Side-chain substitutions in a minibinder against an Ltp family lipoprotein

The target is an Ltp family lipoprotein from Nocardioides, and the sequence used here may represent a single domain. Its binding site spans helices and loops that present tyrosine and methionine side chains among acidic and other polar groups.

Target sequence: MTASQENAIKSAESYLDMSGFSRQGLIDQLSSQYGDDYPRADAIFAVNHLDVDWNAEAVESAESYLDMSGFSRQGLIDQLSSQYGDQYTVAQATYAANKVGL

Starting minibinder, 93 residues: SDEEAQKLFVFLEKMAVTALINVEEGIIDAELFRKFAEMISDWLLKLSPELSDEFIEKILSYVDLVPNEEIKKIAEEVVEEFKKKLEEKRAKQ

Here is the predicted structure of the unmutated complex.
């Protein structure tokens, strides 16, 4: 592995320890100039290297949203699955809504 | 707890980064960007003043990179309004 790939993995692990992220959201966080600015290929490599339970991440994100505000079931699913929001798949967002009791 | 505060920090940072990416890419317009920024600002009040200052400093460093002056101005206005709320909260203690 290159040094950039190794550092991107460490950054991805740190993010996942601290907050729920979708796969695409984590790639965006790592590769955007408004984030860590890793080359996008290295961000993708790092995320693919990790064996992430994306359903569990979606539940963590759902819990964070509900700690901050009330949401309808569909509102939470939309927030989690929208390309404007967290970018989970609809299946992952639906799983999370069910798990948090909406 | 310190762990819960740091987790909220990262959650809000993620939302701010996402809003910046989306507005730069034209996925959301300036009006919707302002609404997201204001929502993040309201939730930011849950952090300690020290973490709130740290968050603002970090986000402003990203805002400095924004080429669109309207978006930059919106972000700066939301930060300024947040600082007023924080000062009011400190004065009541």
């Amino acid at each position: 592995m290159t040094a950039s790939q190794e550092n991107a993995i460490k950054s991805a692990e740190s993010y996942l320890d601290m907050s729920g992220f979708s796969r695409q959201g984590l790639i965006d966080q790592l590769s955007s100039q408004y984030g860590d600015d890793y080359p996008r290929a290295d961000a993708i490599f790092a995320v693919n290297h990790l064996d992430v339970d994306w359903n569990a991440e979606a539940v963590e994100s759902a819990e964070s949203y509900l700690d901050m505000s009330g949401f309808s079931r569909q509102g939470l699913i939309d927030q989690l699955s929208s390309q404007y929001g967290d970018q989970y798949t609809v299946a992952q967002a639906t799983y999370a809504a069910n798990k948090v009791g909406l | 707890s310190d762990e819960e505060a740091q987790k909220l920090f990262v959650f809000l940072e993620k939302m701010a980064v996402t809003a910046l990416i989306n507005v730069e890419e034209g996925i959301i317009d300036a009006e919707l960007f302002r609404k997201f920024a204001e929502m993040i600002s309201d939730w930011l009040l849950k952090l300690s003043p020290e973490l709130s200052d740290e968050f603002i400093e970090k986000i402003l460093s990203y805002v400095d990179l924004v080429p669109n002056e309207e978006i930059k101005k919106i972000a700066e206005e939301v930060v300024e309004e947040f600082k007023k709320k924080l000062e009011e909260k400190r004065a009541k203690q």

All complexes described here are computed models, so the structures and binding outcomes are predictions, not measurements.

In the starting model, binder helix 1 runs from target Met18 to target Tyr34, with binder Lys14 forming a salt bridge to target Asp86. Binder helix 2 meets target Tyr65 and Met68, the loop between these helices rests on target Tyr84, and binder helix 3 reaches target Tyr34. Each mutant is made from and compared with the template, meaning the best binder so far.

1. The substitution p.Phe11Thr is expected to reduce affinity. On binder helix 1, the phenyl ring lies against target Ser64 and Tyr65, whereas threonine hydrogen-bonds to target Ser19. The new bond apparently cannot repay the loss of aromatic packing, and the starting design remains the template.

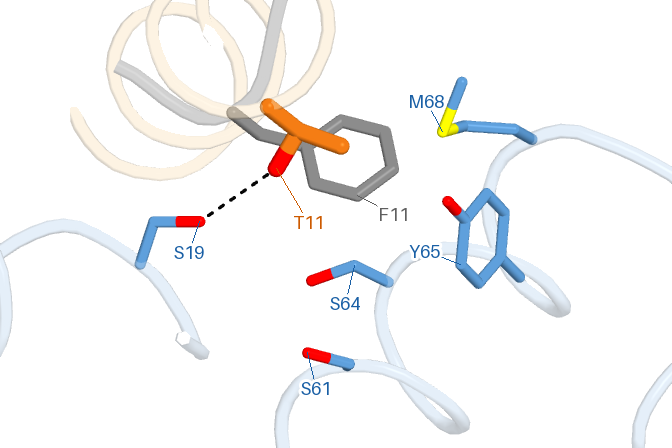
The p.Phe11Thr site, with the old side chain in gray, the new one in orange and target Ser19, Ser61, Ser64, Tyr65 and Met68 in blue. Dashes in these pictures mark polar contacts in a single prediction; the text goes by what most predictions agree on, which may be fewer bonds.

2. Also on helix 1, p.Ile21Leu is predicted to be harmful. Leucine keeps isoleucine's contacts with target Asp28 and Ser32 and adds target Tyr34, but binder Val17 parts from target Gln29 and binder Ile27 from target Tyr84. Different branching may shift the fit, although these mixed changes offer no clear explanation.

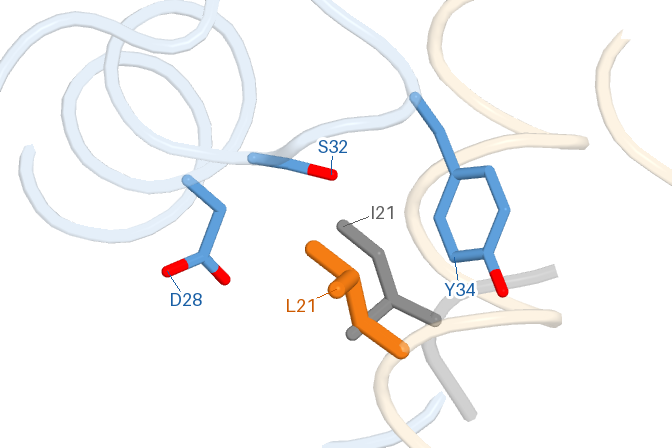
The p.Ile21Leu substitution beside target Asp28, Ser32 and Tyr34.

3. The mutant p.Ile27Thr is expected to enhance affinity. Isoleucine in this binder loop packs against target Tyr84, while threonine only grazes target Gln83 and Tyr84. Elsewhere, binder Leu65 gains contact with target Gln33. A smaller, polar residue may better suit this edge of the interface. The mutant becomes the template.

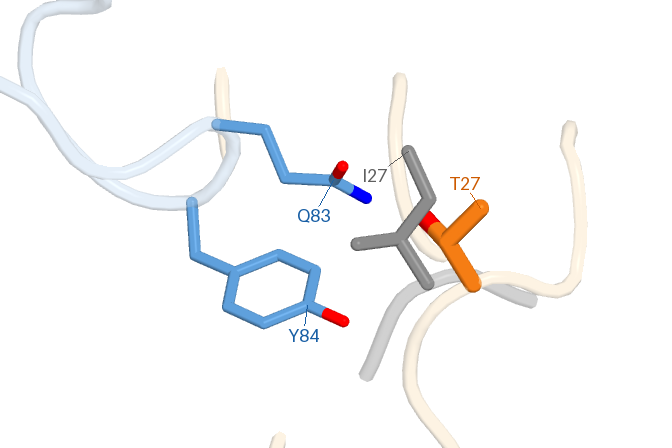
The p.Ile27Thr substitution with target Gln83 and Tyr84.

4. Combining p.Leu8Phe/p.Ile21Glu/p.Trp43Met is predicted to be very harmful. In the template, binder Leu8 and Trp43 share target Met68, and binder Ile21 lies against target Asp28 and Ser32. The mutant cannot be placed reliably on the target, so its contacts are unknown. Repulsion between the new glutamate and target Asp28 is plausible, but any of the substitutions could be responsible.

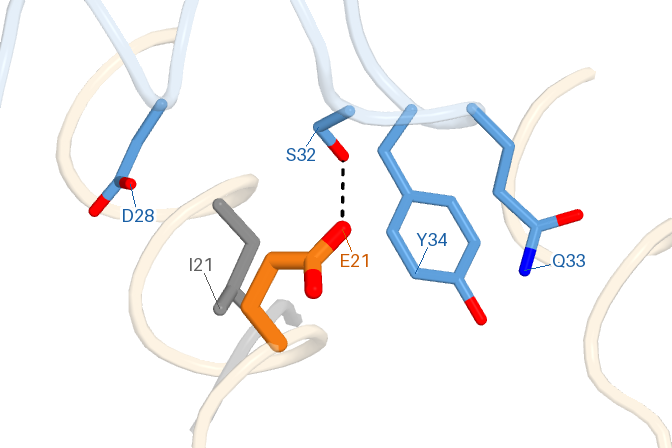
The p.Ile21Glu site with target Asp28, Ser32, Gln33 and Tyr34.

5. The set p.Phe36Arg/p.Trp43Phe/p.Leu65Glu is predicted to be helpful. On binder helix 2, Arg36 preserves phenylalanine's packing against target Tyr84 and adds a hydrogen bond to target Gln79. Binder Phe43 covers target Tyr65 and Met68, as tryptophan does, and also reaches target Ser69. On binder helix 3, Glu65 gives up leucine's packing against target Gln33 and Tyr34. Arginine's long stem and polar tip seem well matched to their surroundings, but this mutant cannot apportion the credit. All three substitutions enter the template.

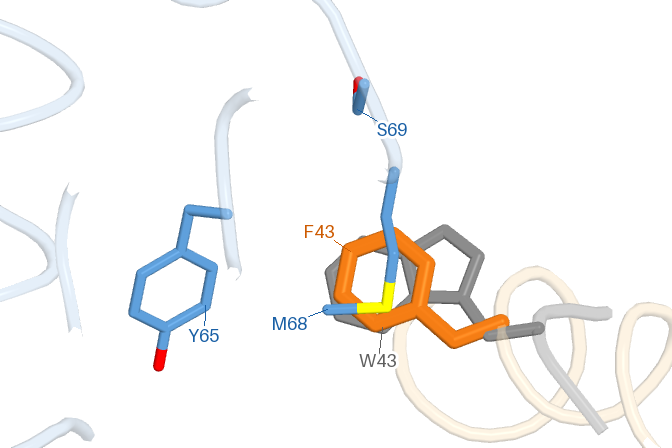
The p.Trp43Phe substitution beside target Tyr65, Met68 and Ser69.

6. With p.Tyr62Phe/p.Val66Leu, affinity is expected to be sharply reduced. Binder Tyr62, on helix 3, packs against target Tyr34, which Val66 in the following binder loop only brushes. Neither replacement holds a steady contact, and binder Arg36 loses its bond to target Gln79. The missing hydroxyl, the bulkier loop residue or both may unsettle the fit.

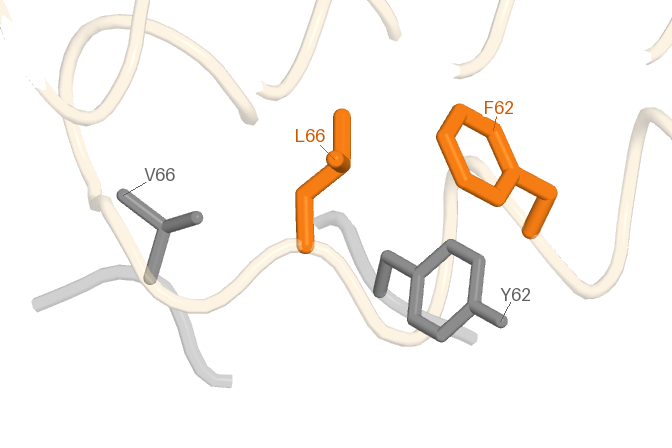
The p.Tyr62Phe/p.Val66Leu sites, with the old binder overlaid on the new pose and no target residue near enough to draw.

7. On helix 1, p.Phe11Gln/p.Met15Leu is predicted to be strongly harmful. Glutamine still touches target Tyr65 and hydrogen-bonds to target Ser64 and the backbone of target Ser61, but lacks the ring's contact with target Met68. Leucine keeps methionine's contact with target Tyr65 and adds target Gly85. As in mutant 1, polar bonds seem a poor exchange for the ring, though the leucine may share the blame.

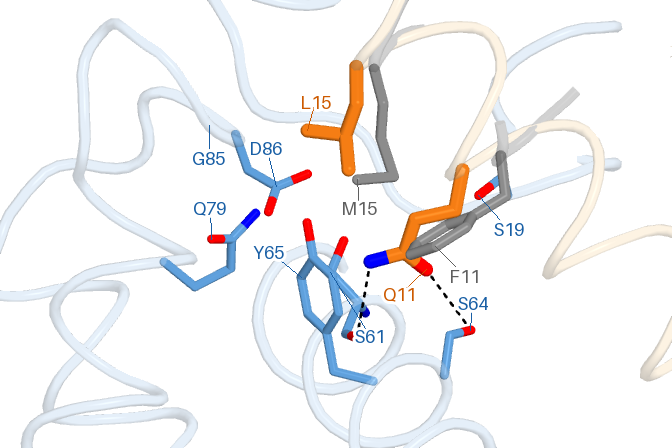
The p.Phe11Gln/p.Met15Leu pair among target residues including Ser61, Ser64, Tyr65 and Gly85.

8. The mutant p.Gln6Leu/p.Met39Asn/p.Tyr62Val is expected to reduce affinity greatly. On helix 1, leucine packs more fully than glutamine against target Met18. However, the shorter residues at binder positions 39 (helix 2) and 62 (helix 3) lose hold of target Gln79 and Tyr34, respectively, and binder Arg36 no longer bonds to target Gln79. These losses probably outweigh the gain, but their effects cannot be separated.

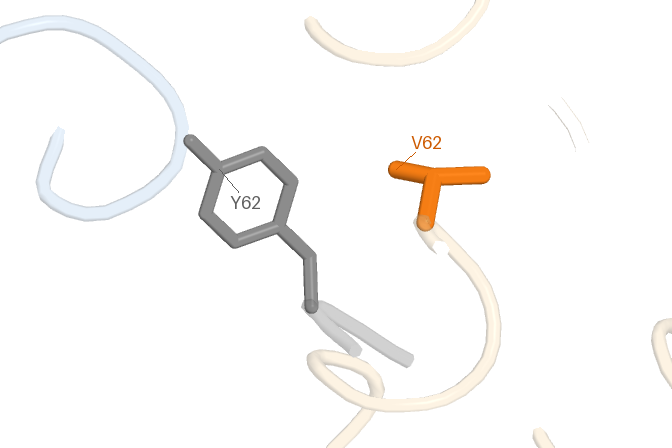
The p.Tyr62Val site, with the old binder superimposed on the new pose and no target residue within drawing range.

9. Together, p.Glu13Gln/p.Lys46Gln are expected to enhance affinity. On binder helix 1, Gln13 hydrogen-bonds to target Gln29, which glutamate scarcely reaches. On binder helix 2, Gln46 retains lysine's packing against target Met68 and adds a bond to its backbone. Neutral amides can both donate and accept hydrogen bonds, which may suit these partners, although neither substitution is tested alone. Both are carried into the template.

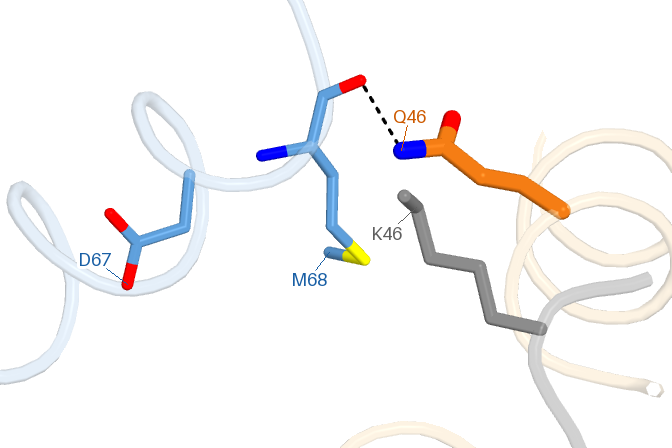
The p.Lys46Gln substitution next to target Asp67 and Met68.

10. The combination p.Val17Thr/p.Arg36Val/p.Phe43Ile is predicted to be harmful. On helix 1, threonine keeps valine's packing against target Tyr34 and adds hydrogen bonds to that residue's backbone and to target Gln29. On helix 2, binder Val36 loses arginine's hold on target Gln79 and Tyr84, while binder Ile43 touches target Met68 but no longer target Tyr65. The losses along helix 2 probably dominate.

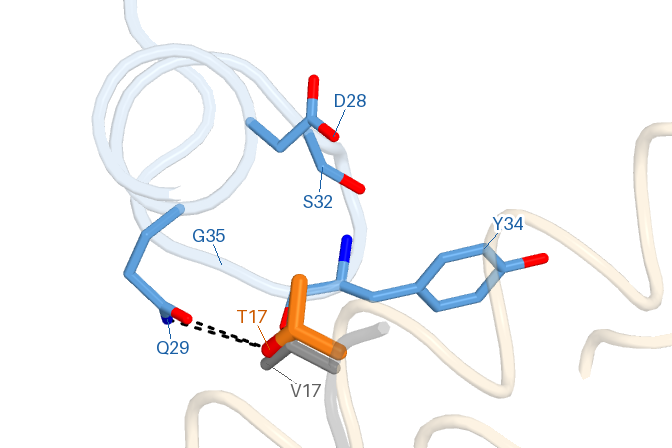
The p.Val17Thr site with target Asp28, Gln29, Ser32, Tyr34 and Gly35.

11. The pair p.Glu65Leu/p.Val78Ile is predicted to be harmless, with no clear benefit. Binder Glu65 now packs against target Tyr34 in the template, and leucine does the same. Binder position 78, on helix 4, makes no lasting target contact with either side chain. The template is unchanged.

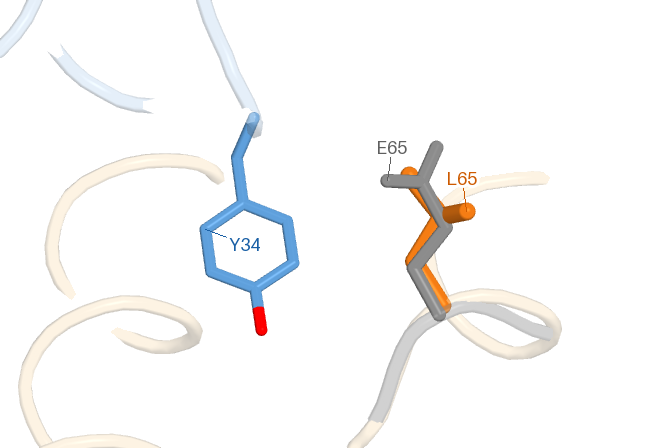
The p.Glu65Leu site of the double mutant, beside target Tyr34.

12. On its own, p.Glu65Leu is expected to leave affinity about the same. Packing against target Tyr34 persists, suggesting that charge matters little here. Binder Gln46 loses its packing and hydrogen bond with target Met68 at no evident cost, so those contacts may be dispensable. The template keeps glutamate.

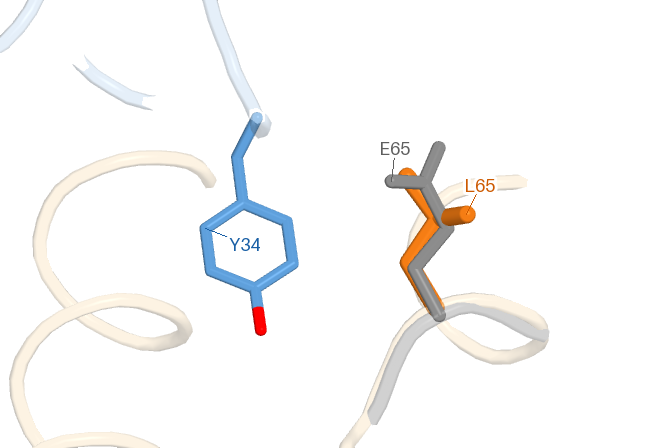
The single substitution p.Glu65Leu with target Tyr34.

13. On helix 2, p.Arg36Asn is predicted to be very harmful. In the template, arginine packs against target Tyr84 and hydrogen-bonds to its backbone and to target Gln79. Asparagine makes only glancing contact with target Tyr84. Polarity alone thus seems insufficient without the length to reach these partners.

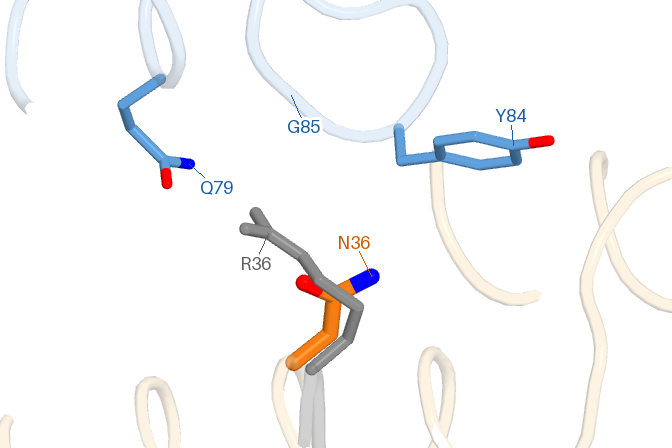
The p.Arg36Asn substitution with target Gln79, Tyr84 and Gly85.

14. For p.Phe11Ala/p.Leu32Lys, reduced affinity is expected. Alanine gives up the ring's packing against target Ser64, Tyr65 and Met68 and merely skims target Ser19. On helix 2, lysine rests against target Tyr84 as leucine does. Loss of the ring is the likelier cause, consistent with mutants 1 and 7, though the added charge may also matter.

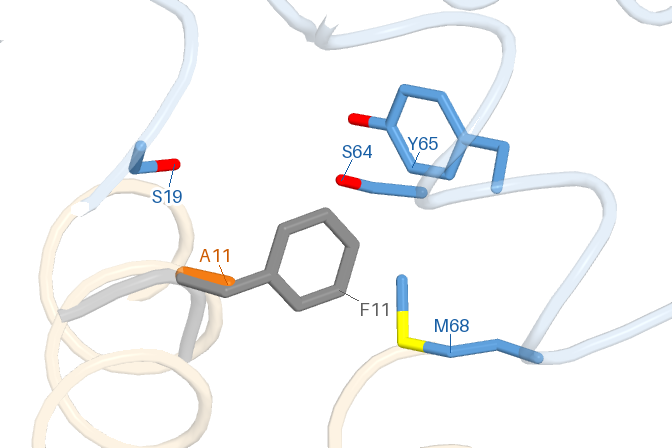
The p.Phe11Ala site with target Ser19, Ser64, Tyr65 and Met68.

15. The mutant p.Ile21Phe/p.Glu65Asp is predicted to be harmful. Isoleucine fits against target Asp28 and Ser32, whereas the larger phenylalanine only brushes target Asp28 and Tyr34. Aspartate preserves glutamate's contact with target Tyr34. Taken with mutant 2, this suggests that shape matters more than hydrophobic bulk at binder position 21, although an effect of the aspartate is not excluded.

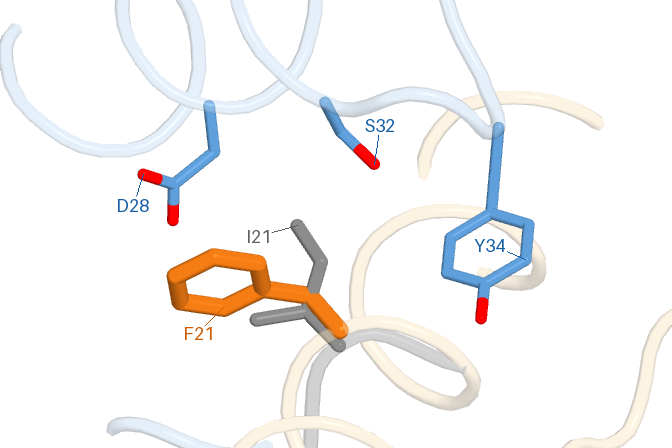
The p.Ile21Phe substitution beside target Asp28, Ser32 and Tyr34.

16. Near the start of helix 1, p.Gln6Met is predicted to be harmless, leaving affinity much as it is. Both side chains lie against target Met18, and a more hydrophobic partner apparently adds little there. Glutamine stays in the template.

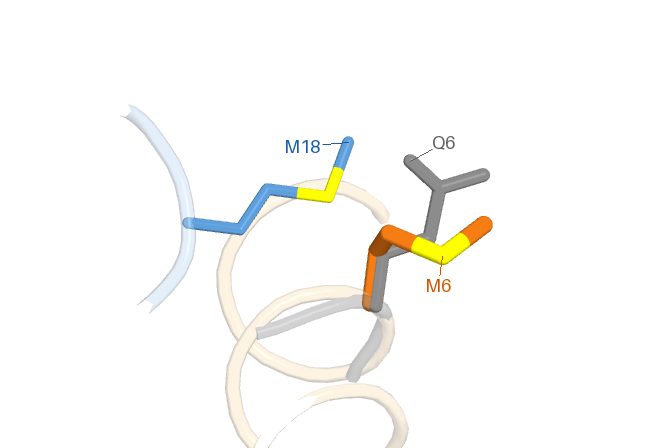
The p.Gln6Met substitution next to target Met18.

17. The reversion p.Arg36Phe is expected to reduce affinity. Phenylalanine retains packing against target Tyr84 but cannot make arginine's hydrogen bonds, and binder Gln13 and Lys14 also lose their bonds to target Gln29 and Ser19, respectively. The penalty is smaller than with asparagine, which suggests that both packing and hydrogen bonding contribute at this position. Arginine is kept.

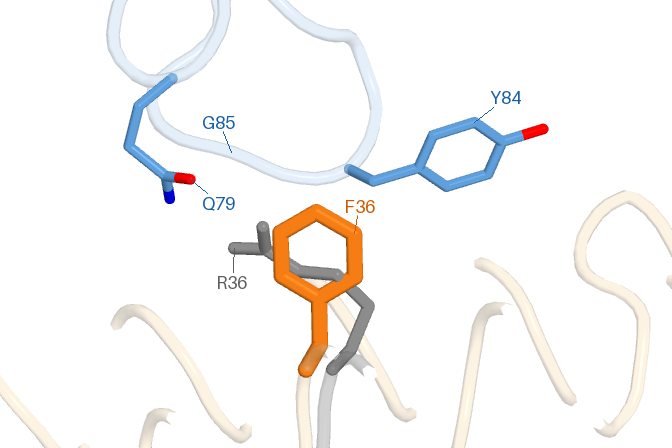
The p.Arg36Phe substitution with target Gln79, Tyr84 and Gly85.

The best design overall is mutant 9, which differs from the start by p.Glu13Gln/p.Ile27Thr/p.Phe36Arg/p.Trp43Phe/p.Lys46Gln/p.Leu65Glu. Together these substitutions are expected to enhance affinity greatly, and the interface is modelled with confidence.

Final sequence: SDEEAQKLFVFLQKMAVTALINVEEGTIDAELFRKRAEMISDFLLQLSPELSDEFIEKILSYVDEVPNEEIKKIAEEVVEEFKKKLEEKRAKQ

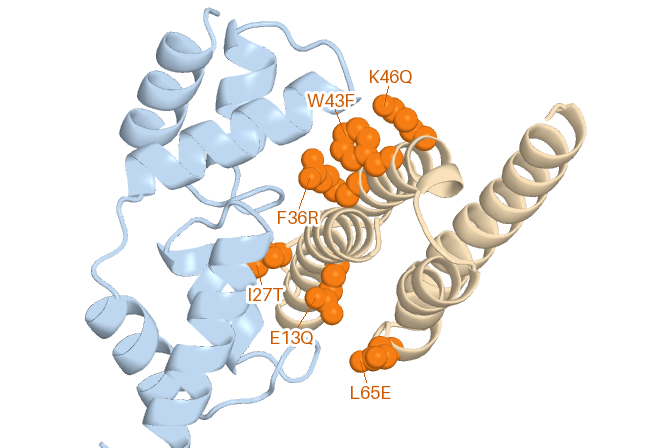
The whole final complex, with the target in pale blue, the binder in pale orange and the side chains that differ from the start as orange spheres.

Against this target, the predictions favor a binder that covers the exposed tyrosines and methionines and adds hydrogen bonds without sacrificing that packing. The clearest preferences are for a phenyl ring at binder position 11, against target Ser64, Tyr65 and Met68, and for arginine at binder position 36, long enough to lie along target Tyr84 while bonding to target Gln79. Isoleucine is favored at binder position 21, beside target Asp28 and Ser32, and the small, polar threonine at binder loop position 27.

Support for binder Gln13, Met39, Phe43, Gln46 and Tyr62 is less direct, because it comes only from combined substitutions. The salt bridge from binder Lys14 to target Asp86 remains in the final model but is untested. Binder positions 6 and 65 tolerate methionine and leucine, respectively. The predictions argue against small or polar residues at binder position 11, shorter side chains at 36 and altered branching or added bulk at 21, and they suggest caution in replacing binder Tyr62.